An arginine in a surface loop of uroporphyrinogen-III C-methyltransferase from Acidilobales marks the site studied here. A 65-residue minibinder lays its strands across this arginine and the surrounding loops. All structures and effects on binding are computed estimates, and none has been tested experimentally.

Target sequence: MKGKVIIVGAGPGDPGLITVKGLEALRRADVVIYDRLIPRELLKEVKPGCELIYAGKQPGRHELEQDEINELLVDRASRGLLVVRLKGGDPYTFGRGEEECEYVVSRGLECEVVPGIPSYVGAAAYAGAPLGGRVYGSSFVVVTGRVAGGDAEMEEYLRRLRELARHVDNVVVLMGVSTAESVLTALAEAKGPSAPALAVMDATMPTQRSLAGTIEDLVRYSREGLLRNPAVIIVGPAALARDRLWRADVERFT

Starting binder: MFKIKNAELYYEYDDEDGDIYTAAILFESDDKEYVATITYNKKKKIIVIYIKEKGGKEYILIIPR

Structure prediction before any mutation:
Amino acid sequence: MKGKVIIVGAGPGDPGLITVKGLEALRRADVVIYDRLIPRELLKEVKPGCELIYAGKQPGRHELEQDEINELLVDRASRGLLVVRLKGGDPYTFGRGEEECEYVVSRGLECEVVPGIPSYVGAAAYAGAPLGGRVYGSSFVVVTGRVAGGDAEMEEYLRRLRELARHVDNVVVLMGVSTAESVLTALAEAKGPSAPALAVMDATMPTQRSLAGTIEDLVRYSREGLLRNPAVIIVGPAALARDRLWRADVERFT
Amino acid sequence: MFKIKNAELYYEYDDEDGDIYTAAILFESDDKEYVATITYNKKKKIIVIYIKEKGGKEYILIIPR
């Protein structure tokens, strides 16, 4: 019980969005376990001799299952090592960091969590869509677009989503590309099909792209196959701000 | 017309359902830097090619399959 796990949020893509605390943990790590979409520049920050373990899918190797990741965390920490689990975004914002920490703690090992910038915060800043303020909405909700189960679970999810949307100014949907048509249709029922909407793909990465319009436009974009992961969907007045604010896309043009 | 050099795969990503594959590529042409994504939506049977000059213009090509 001399080792330790630190789950570190790497932020949404721009390597400059890791926290100072996260970067310090990364630099002290004996082992780093990381997924595909973390900023690869961060891997250059590890100390000499650090073991780097890629947990994602690659040609000729299967993706590690969650149970295998959990076992690696415990195995390395049980040897007295400092293990950094480097996750995209923020570990507790739909990142499954709590599942990993619960497993580690259940084995008698310390698990510390360092937050990261969640994707929707990065999207709001880099695409010019402020989620809370005096002009573009004073309330927002963040929901996942992934729904476990079948049609009954989806119908209940959509019912609840419509109710949430009626009572907040901005709705943020994460992991919603596969369900985007259904989710956007429900939001159109709650806020009107002409309500402003924005999809931000690859938020804070060099490949960032935004699709803006009404909810009805985004339904069309989803039907046409123009949305892809990773994506953040923002519905509400926040989506109107982008022409008046800094955007990473605009800065790249200037 | 692109005279491509120094092309590098930046990332590739299969979504969790296996329906959408994206490859992101960095490359140079005429001393300018570009990023591109090629997205294959297997369910919708469409290919989307997006190309962006760093600090410059964007291009999108949509190919029905």

The arginine is target R228, initially contacted by binder Y11, T22, T37 and T39. Each round mutates the parent sequence, the best binder so far, and is compared with it. Mutated residues always belong to the binder.

## Round 1

Problem: Y13 rests against target R36, L37 and N229, and D15 against N229. What do Y13->E and D15->S do?

Solution: The variant ranks far worse, with no reliable binding pose, so the parent stays. Glutamate may be a poor partner for the nonpolar target L37, though either mutation could be responsible.

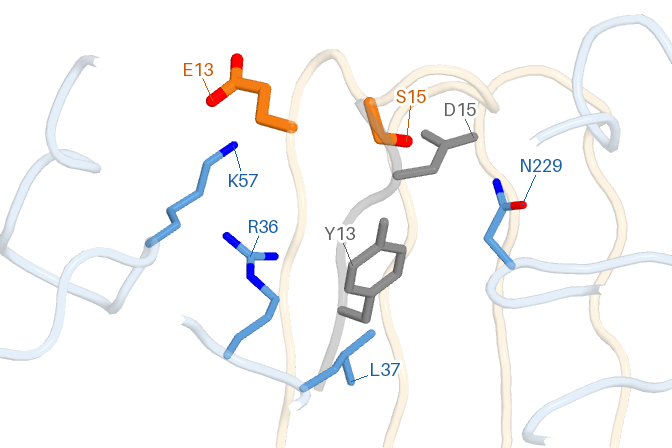
Y13->E and D15->S overlaid on the parent's pose, with old side chains gray, new ones orange and target R36, L37, K57 and N229 blue. These views use one predicted model apiece and draw its polar contacts as dashes; the discussion ignores those that don't recur across predictions.

## Round 2

Problem: T39, in the third strand, contacts target R228, while K54, in a loop, grazes target R252. How do T39->P and K54->I fare?

Solution: Predicted affinity decreases sharply, and both are dropped. No dependable complex emerges, perhaps because proline lacks the backbone NH used in strand pairing.

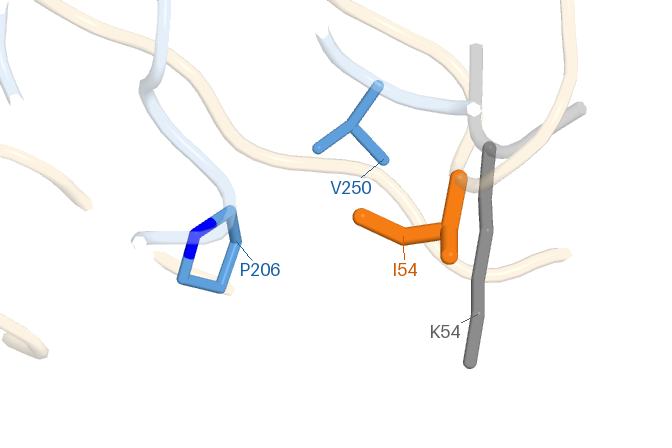
K54->I near target P206 and V250.

## Round 3

Problem: In the fourth strand, V48 brushes target G225 and L226, and K52 brushes target D249. What follows from V48->G and K52->E?

Solution: The pair is predicted to weaken binding greatly and is discarded. The binder's placement becomes uncertain. Glycine may loosen the strand, and glutamate may be repelled by target D249.

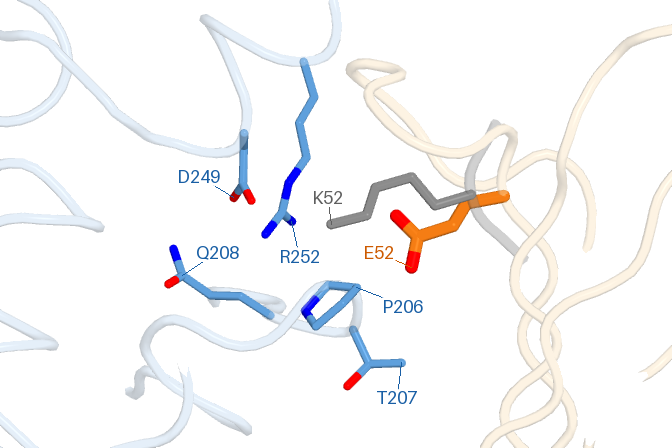
K52->E overlaid on the parent's pose, near target P206, Q208, D249 and R252.

## Round 4

Problem: T37 lies against target T207 and R228, and T39 against R228. What is the effect of T37->V and T39->S?

Solution: The ranking is about unchanged, so the parent remains. V37 keeps threonine's contacts, while S39 only skims target R228, and binder T22 and E16 lose nonpolar contact with target R228 and R146, respectively. Valine shares threonine's branched shape, suggesting that the hydroxyl at 37 is dispensable.

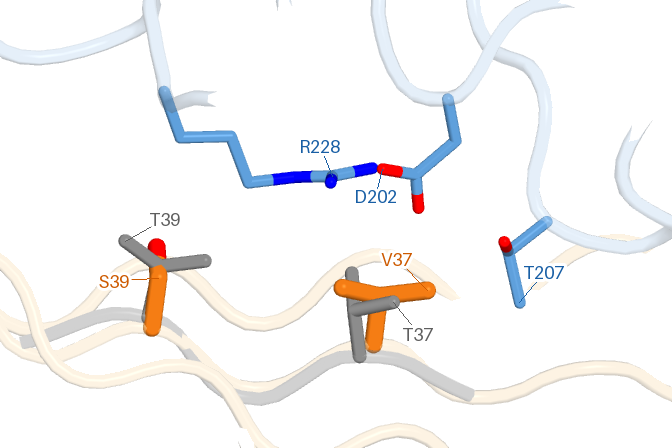
T37->V and T39->S beside target D202, T207 and R228.

## Round 5

Problem: D14 hydrogen-bonds through its backbone to target R36, and I60, in the fifth strand, grazes target R209. How do D14->Y and I60->L compare?

Solution: Predicted affinity increases, making this the new parent. Y14 keeps the backbone bond, L60 settles against target R209, and binder E16 switches its salt bridge from target R146 to target K57. Leucine may fit the arginine's nonpolar stem better, but neither mutation is tested alone.

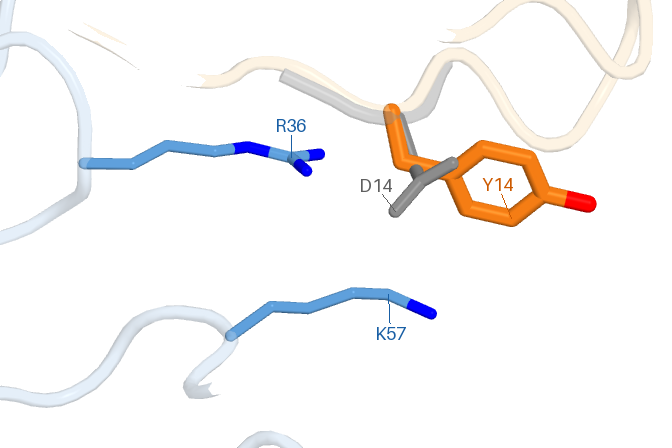
D14->Y beside target R36 and K57.

## Round 6

Problem: E12 skims target P59, E16 pairs with target K57, V48 now contacts target L226, and binder K57 has no steady partner. What do E12->D, E16->T, V48->A and K57->E do?

Solution: They are predicted to diminish binding greatly and are not kept. The pose shifts: T16 hydrogen-bonds to target R146 and binder D17 to target V177 and S178, but binder E8 and D17 lose salt bridges. A48 and binder I46 lose contact with target L226 and G225. As in round 3, shrinking position 48 may remove useful support.

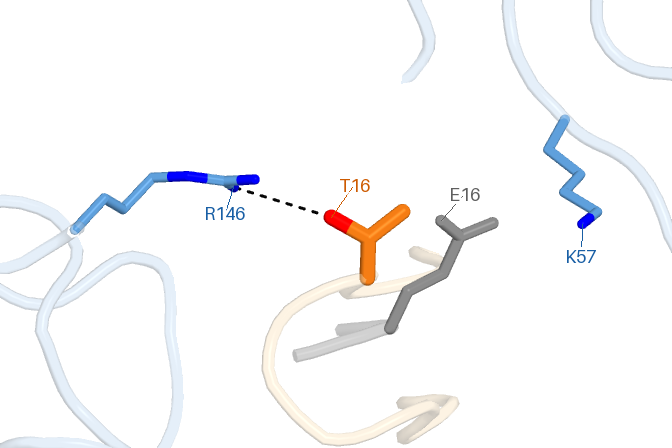
E16->T near target K57 and R146.

## Round 7

Problem: T37 contacts target T207 and R228, and L60 contacts target R209. What happens with T37->S and L60->M?

Solution: This variant ranks far worse, leaving the parent in place. S37 loses target T207 and hardly reaches R228, while M60 trades target R209 for L226. Since valine is tolerated at 37, the missing branch may matter, although methionine could also contribute.

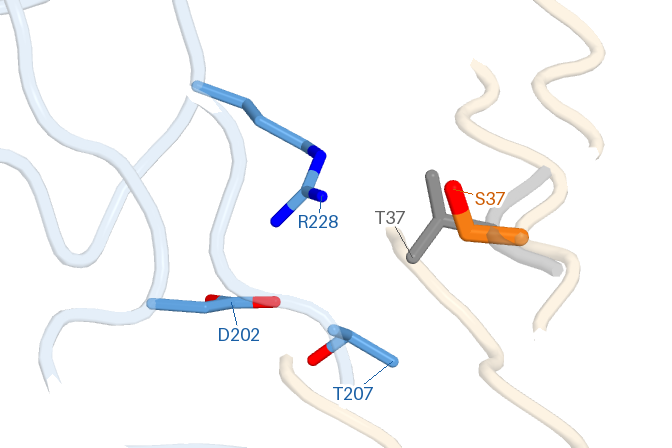
T37->S beside target D202, T207 and R228.

## Round 8

Problem: E8 forms a salt bridge with target R40, and E16 forms one with target K57 while sitting near the like-charged target E63. How do E8->Q and E16->R affect binding?

Solution: Predicted affinity holds roughly steady, and the parent is retained. Q8 has no lasting contact, but R16 pairs with target E63. The new bridge and relieved repulsion may offset the lost bridges.

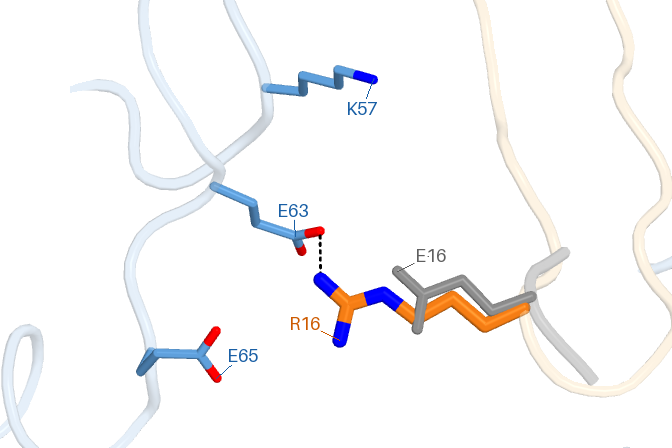
E16->R near target K57, E63 and E65.

## Round 9

Problem: T39 contacts target R228, and K52 now hydrogen-bonds to the backbone of target P206 and Q208. What comes of T39->W and K52->R?

Solution: The pair is predicted to weaken binding and is set aside. W39 contacts target L226 and R228 and bonds to the G225 backbone, while R52 keeps only the P206 bond. Binder T37 and L60 lose target T207 and R209, so the bulkier side chains may unsettle the neighboring fit.

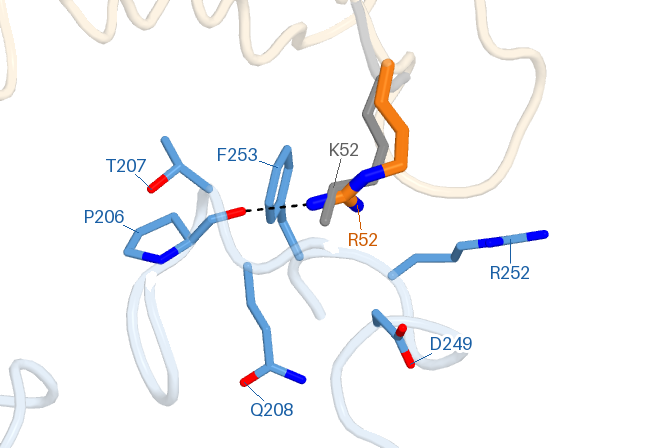
K52->R near target P206, Q208, D249 and R252.

## Round 10

Problem: Y14 has a backbone bond to target R36, L26 grazes target P206, V35 contacts target P206 and T207, and G56 has no steady partner. How do Y14->P, L26->E, V35->T and G56->K fare?

Solution: Predicted affinity decreases steeply, so none is kept. No trustworthy pose is found. Proline may distort the first strand, and polar groups may suit the ring of target P206 poorly.

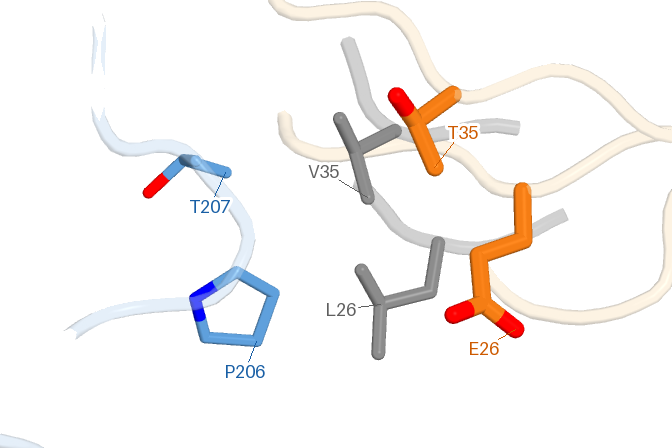
V35->T and L26->E overlaid on the parent's pose, beside target P206 and T207.

## Round 11

Problem: E12 skims target P59, E16 pairs with target K57, K44 brushes target E181, S222, R223 and G225, and I46 rests on G225. What do E12->D, E16->K, K44->T and I46->T do?

Solution: The variant ranks worse, and the parent stands. D12 grazes target R36, T44 meets target G225, and T46 bonds to the target E224 backbone. K16 finds no partner, unlike arginine in round 8, and binder Y11 and Y13 lose target M205 and L37. These losses may outweigh the gains.

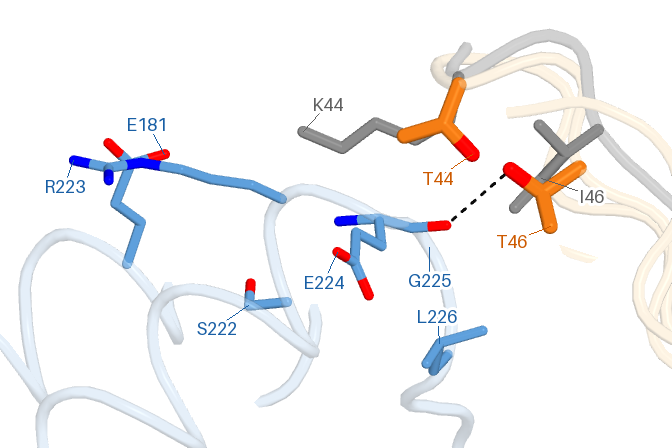
K44->T and I46->T near target R223, E224, G225 and L226.

## Round 12

Problem: Y13 covers target R36, L37, N229 and P230, K44 grazes the region around target R223, K52 bonds to target P206 and Q208, and E58 has no steady partner. What follows from Y13->R, K44->R, K52->E and E58->D?

Solution: They are predicted to diminish binding severely and are dropped. The pose is unreliable. Arginine at 13 may be repelled by target R36, and glutamate at 52 cannot donate lysine's hydrogen bonds.

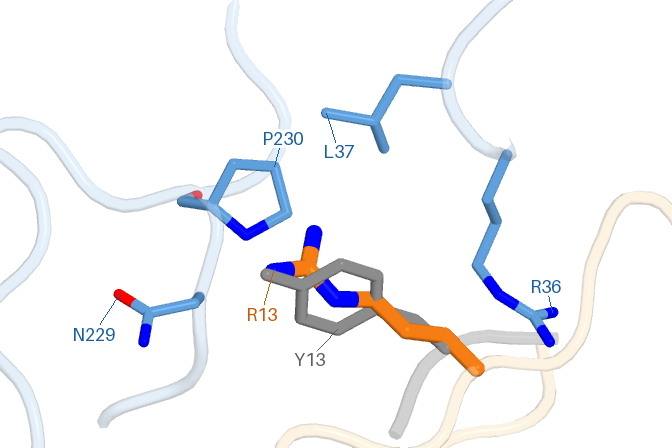
Y13->R beside target R36, L37, N229 and P230.

## Round 13

Problem: Y11 contacts target L37 and M205 and hydrogen-bonds to target D202 and R228. V35 meets target P206 and T207, N41 skims target G225, and G56 has no steady partner. How do Y11->E, V35->T, N41->Y and G56->Q compare?

Solution: The variant ranks far worse and is discarded, with no convincing pose. Replacing the ring at 11 with a negative charge beside target D202 is a plausible cause, though it is not isolated.

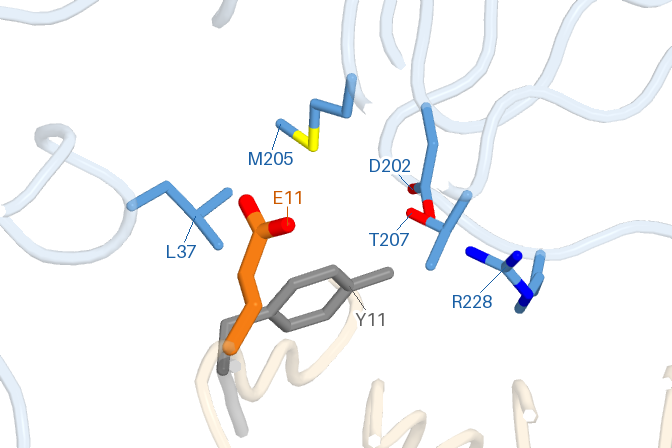
Y11->E overlaid on the parent's pose, among target L37, D202, M205 and R228.

## Round 14

Problem: E8 pairs with target R40, D15 hydrogen-bonds to target N229, K44 brushes target R223 and its surroundings, and binder K57 has no steady partner. What do E8->W, D15->T, K44->Y and K57->I do?

Solution: Predicted affinity decreases greatly, so the parent continues. The binder has no well-defined placement. Losing D15 may matter, as it is also replaced in round 1, but the contacts do not identify a cause.

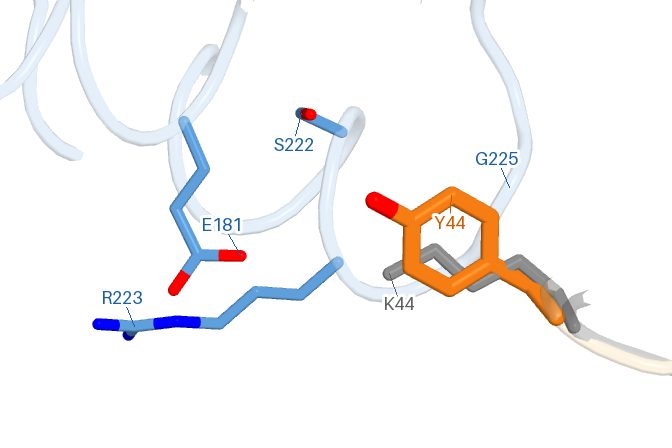
K44->Y overlaid on the parent's pose, near target E181, S222, R223 and G225.

## Round 15

Problem: Y13 covers target R36, L37, N229 and P230, T22 contacts target R228, N41 grazes target G225, and G55 has no steady partner. What comes of Y13->V, T22->W, N41->W and G55->L?

Solution: The set is predicted to weaken binding drastically and is not adopted. No credible pose results. Valine may be too short at 13, and the tryptophans may crowd the target loop carrying G225 and R228.

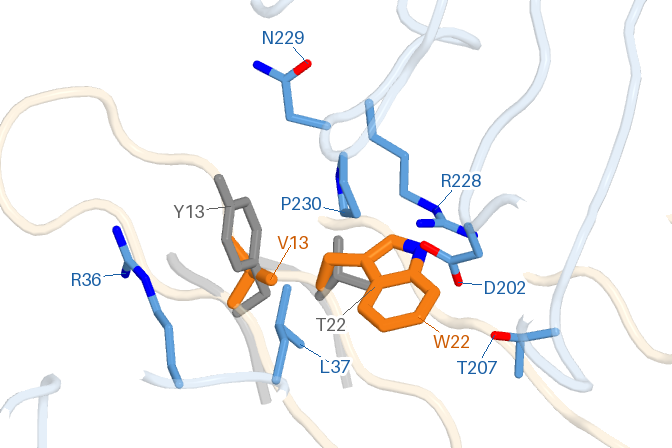
Y13->V and T22->W overlaid on the parent's pose, near target R36, L37, R228 and N229.

## Round 16

Problem: E12 skims target P59, E16 pairs with target K57, I25 has no steady partner, and L26 grazes target P206. How do E12->S, E16->D, I25->F and L26->F fare?

Solution: Together they are predicted to boost binding, and the variant becomes the parent. S12 and F25 make no lasting contact, while D16 takes over from binder D17 in pairing with target R146. F26 lies against target P206 and R252, binder E8 pairs with R252, and binder Y10 gains target M205 and T207. Broader aromatic contact around the proline may help, though the credit cannot be divided.

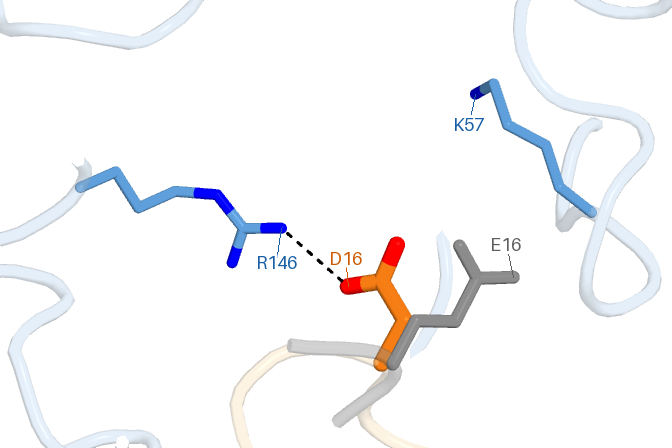
E16->D near target K57 and R146.

## Round 17

Problem: Y13 contacts target R36, L37 and P230, I20 contacts target R228, and K3 and Y40 have no steady partners. What is the effect of K3->D, Y13->L, I20->D and Y40->D?

Solution: The variant ranks better and is carried forward. L13 retains target R36 and L37, D20 only brushes target R228, D3 and D40 make no lasting contact, and binder K44 bonds to the target R223 backbone. Leucine seems to supply enough nonpolar reach at 13. Added negative charge might suit this arginine-rich site, but the contacts do not clearly explain the gain.

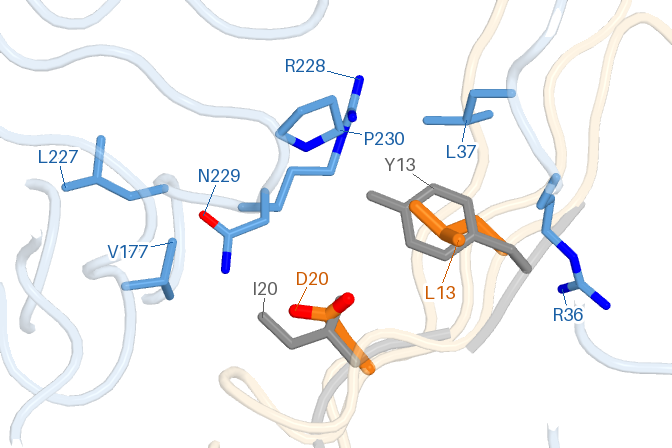
Y13->L and I20->D near target R36, L37, R228 and P230.

## What the target wants

The best design combines the mutations of rounds 5, 16 and 17. It ranks far better than the start and has a confidently predicted interface.

Final binder: MFDIKNAELYYSLYDDDGDDYTAAFFFESDDKEYVATITDNKKKKIIVIYIKEKGGKEYLLIIPR

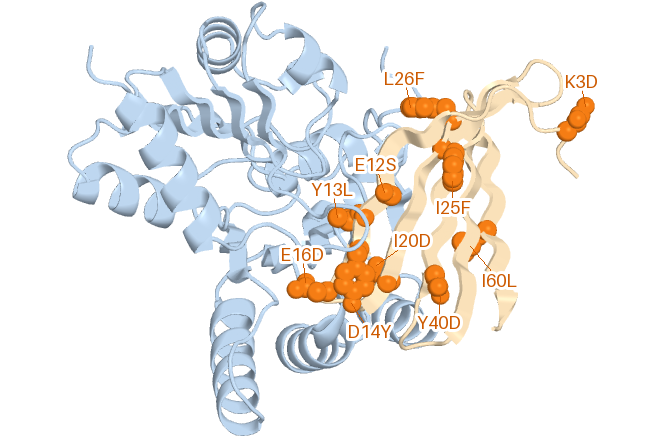
The final complex, with the target pale blue, the binder pale orange and side chains that differ from the start as orange spheres.

The predictions favor a largely nonpolar strand surface. Binder Y11 lies against target L37 and M205 and hydrogen-bonds to D202 and R228, while leucine or tyrosine at binder 13 covers target R36 and L37. Binder Y10, F26 and V35 surround target P206, and binder V48, L60 and I62 meet target L226. Facing target R228, binder position 37 suits a small branched side chain and position 39 a small polar one.

Polar contacts complete the modelled interface. Acidic binder E8 and D16 pair with target R252 and R146, binder D15 and D17 bond to target N229, and binder K44 and K52 bond to the target's backbone.

The predictions argue against proline in the contacting strands, charge at binder 11 or 13, glutamate at 52, shrinking 37 or 48, and tryptophan beside target R228. Because every round combines mutations, each of these preferences is an inference.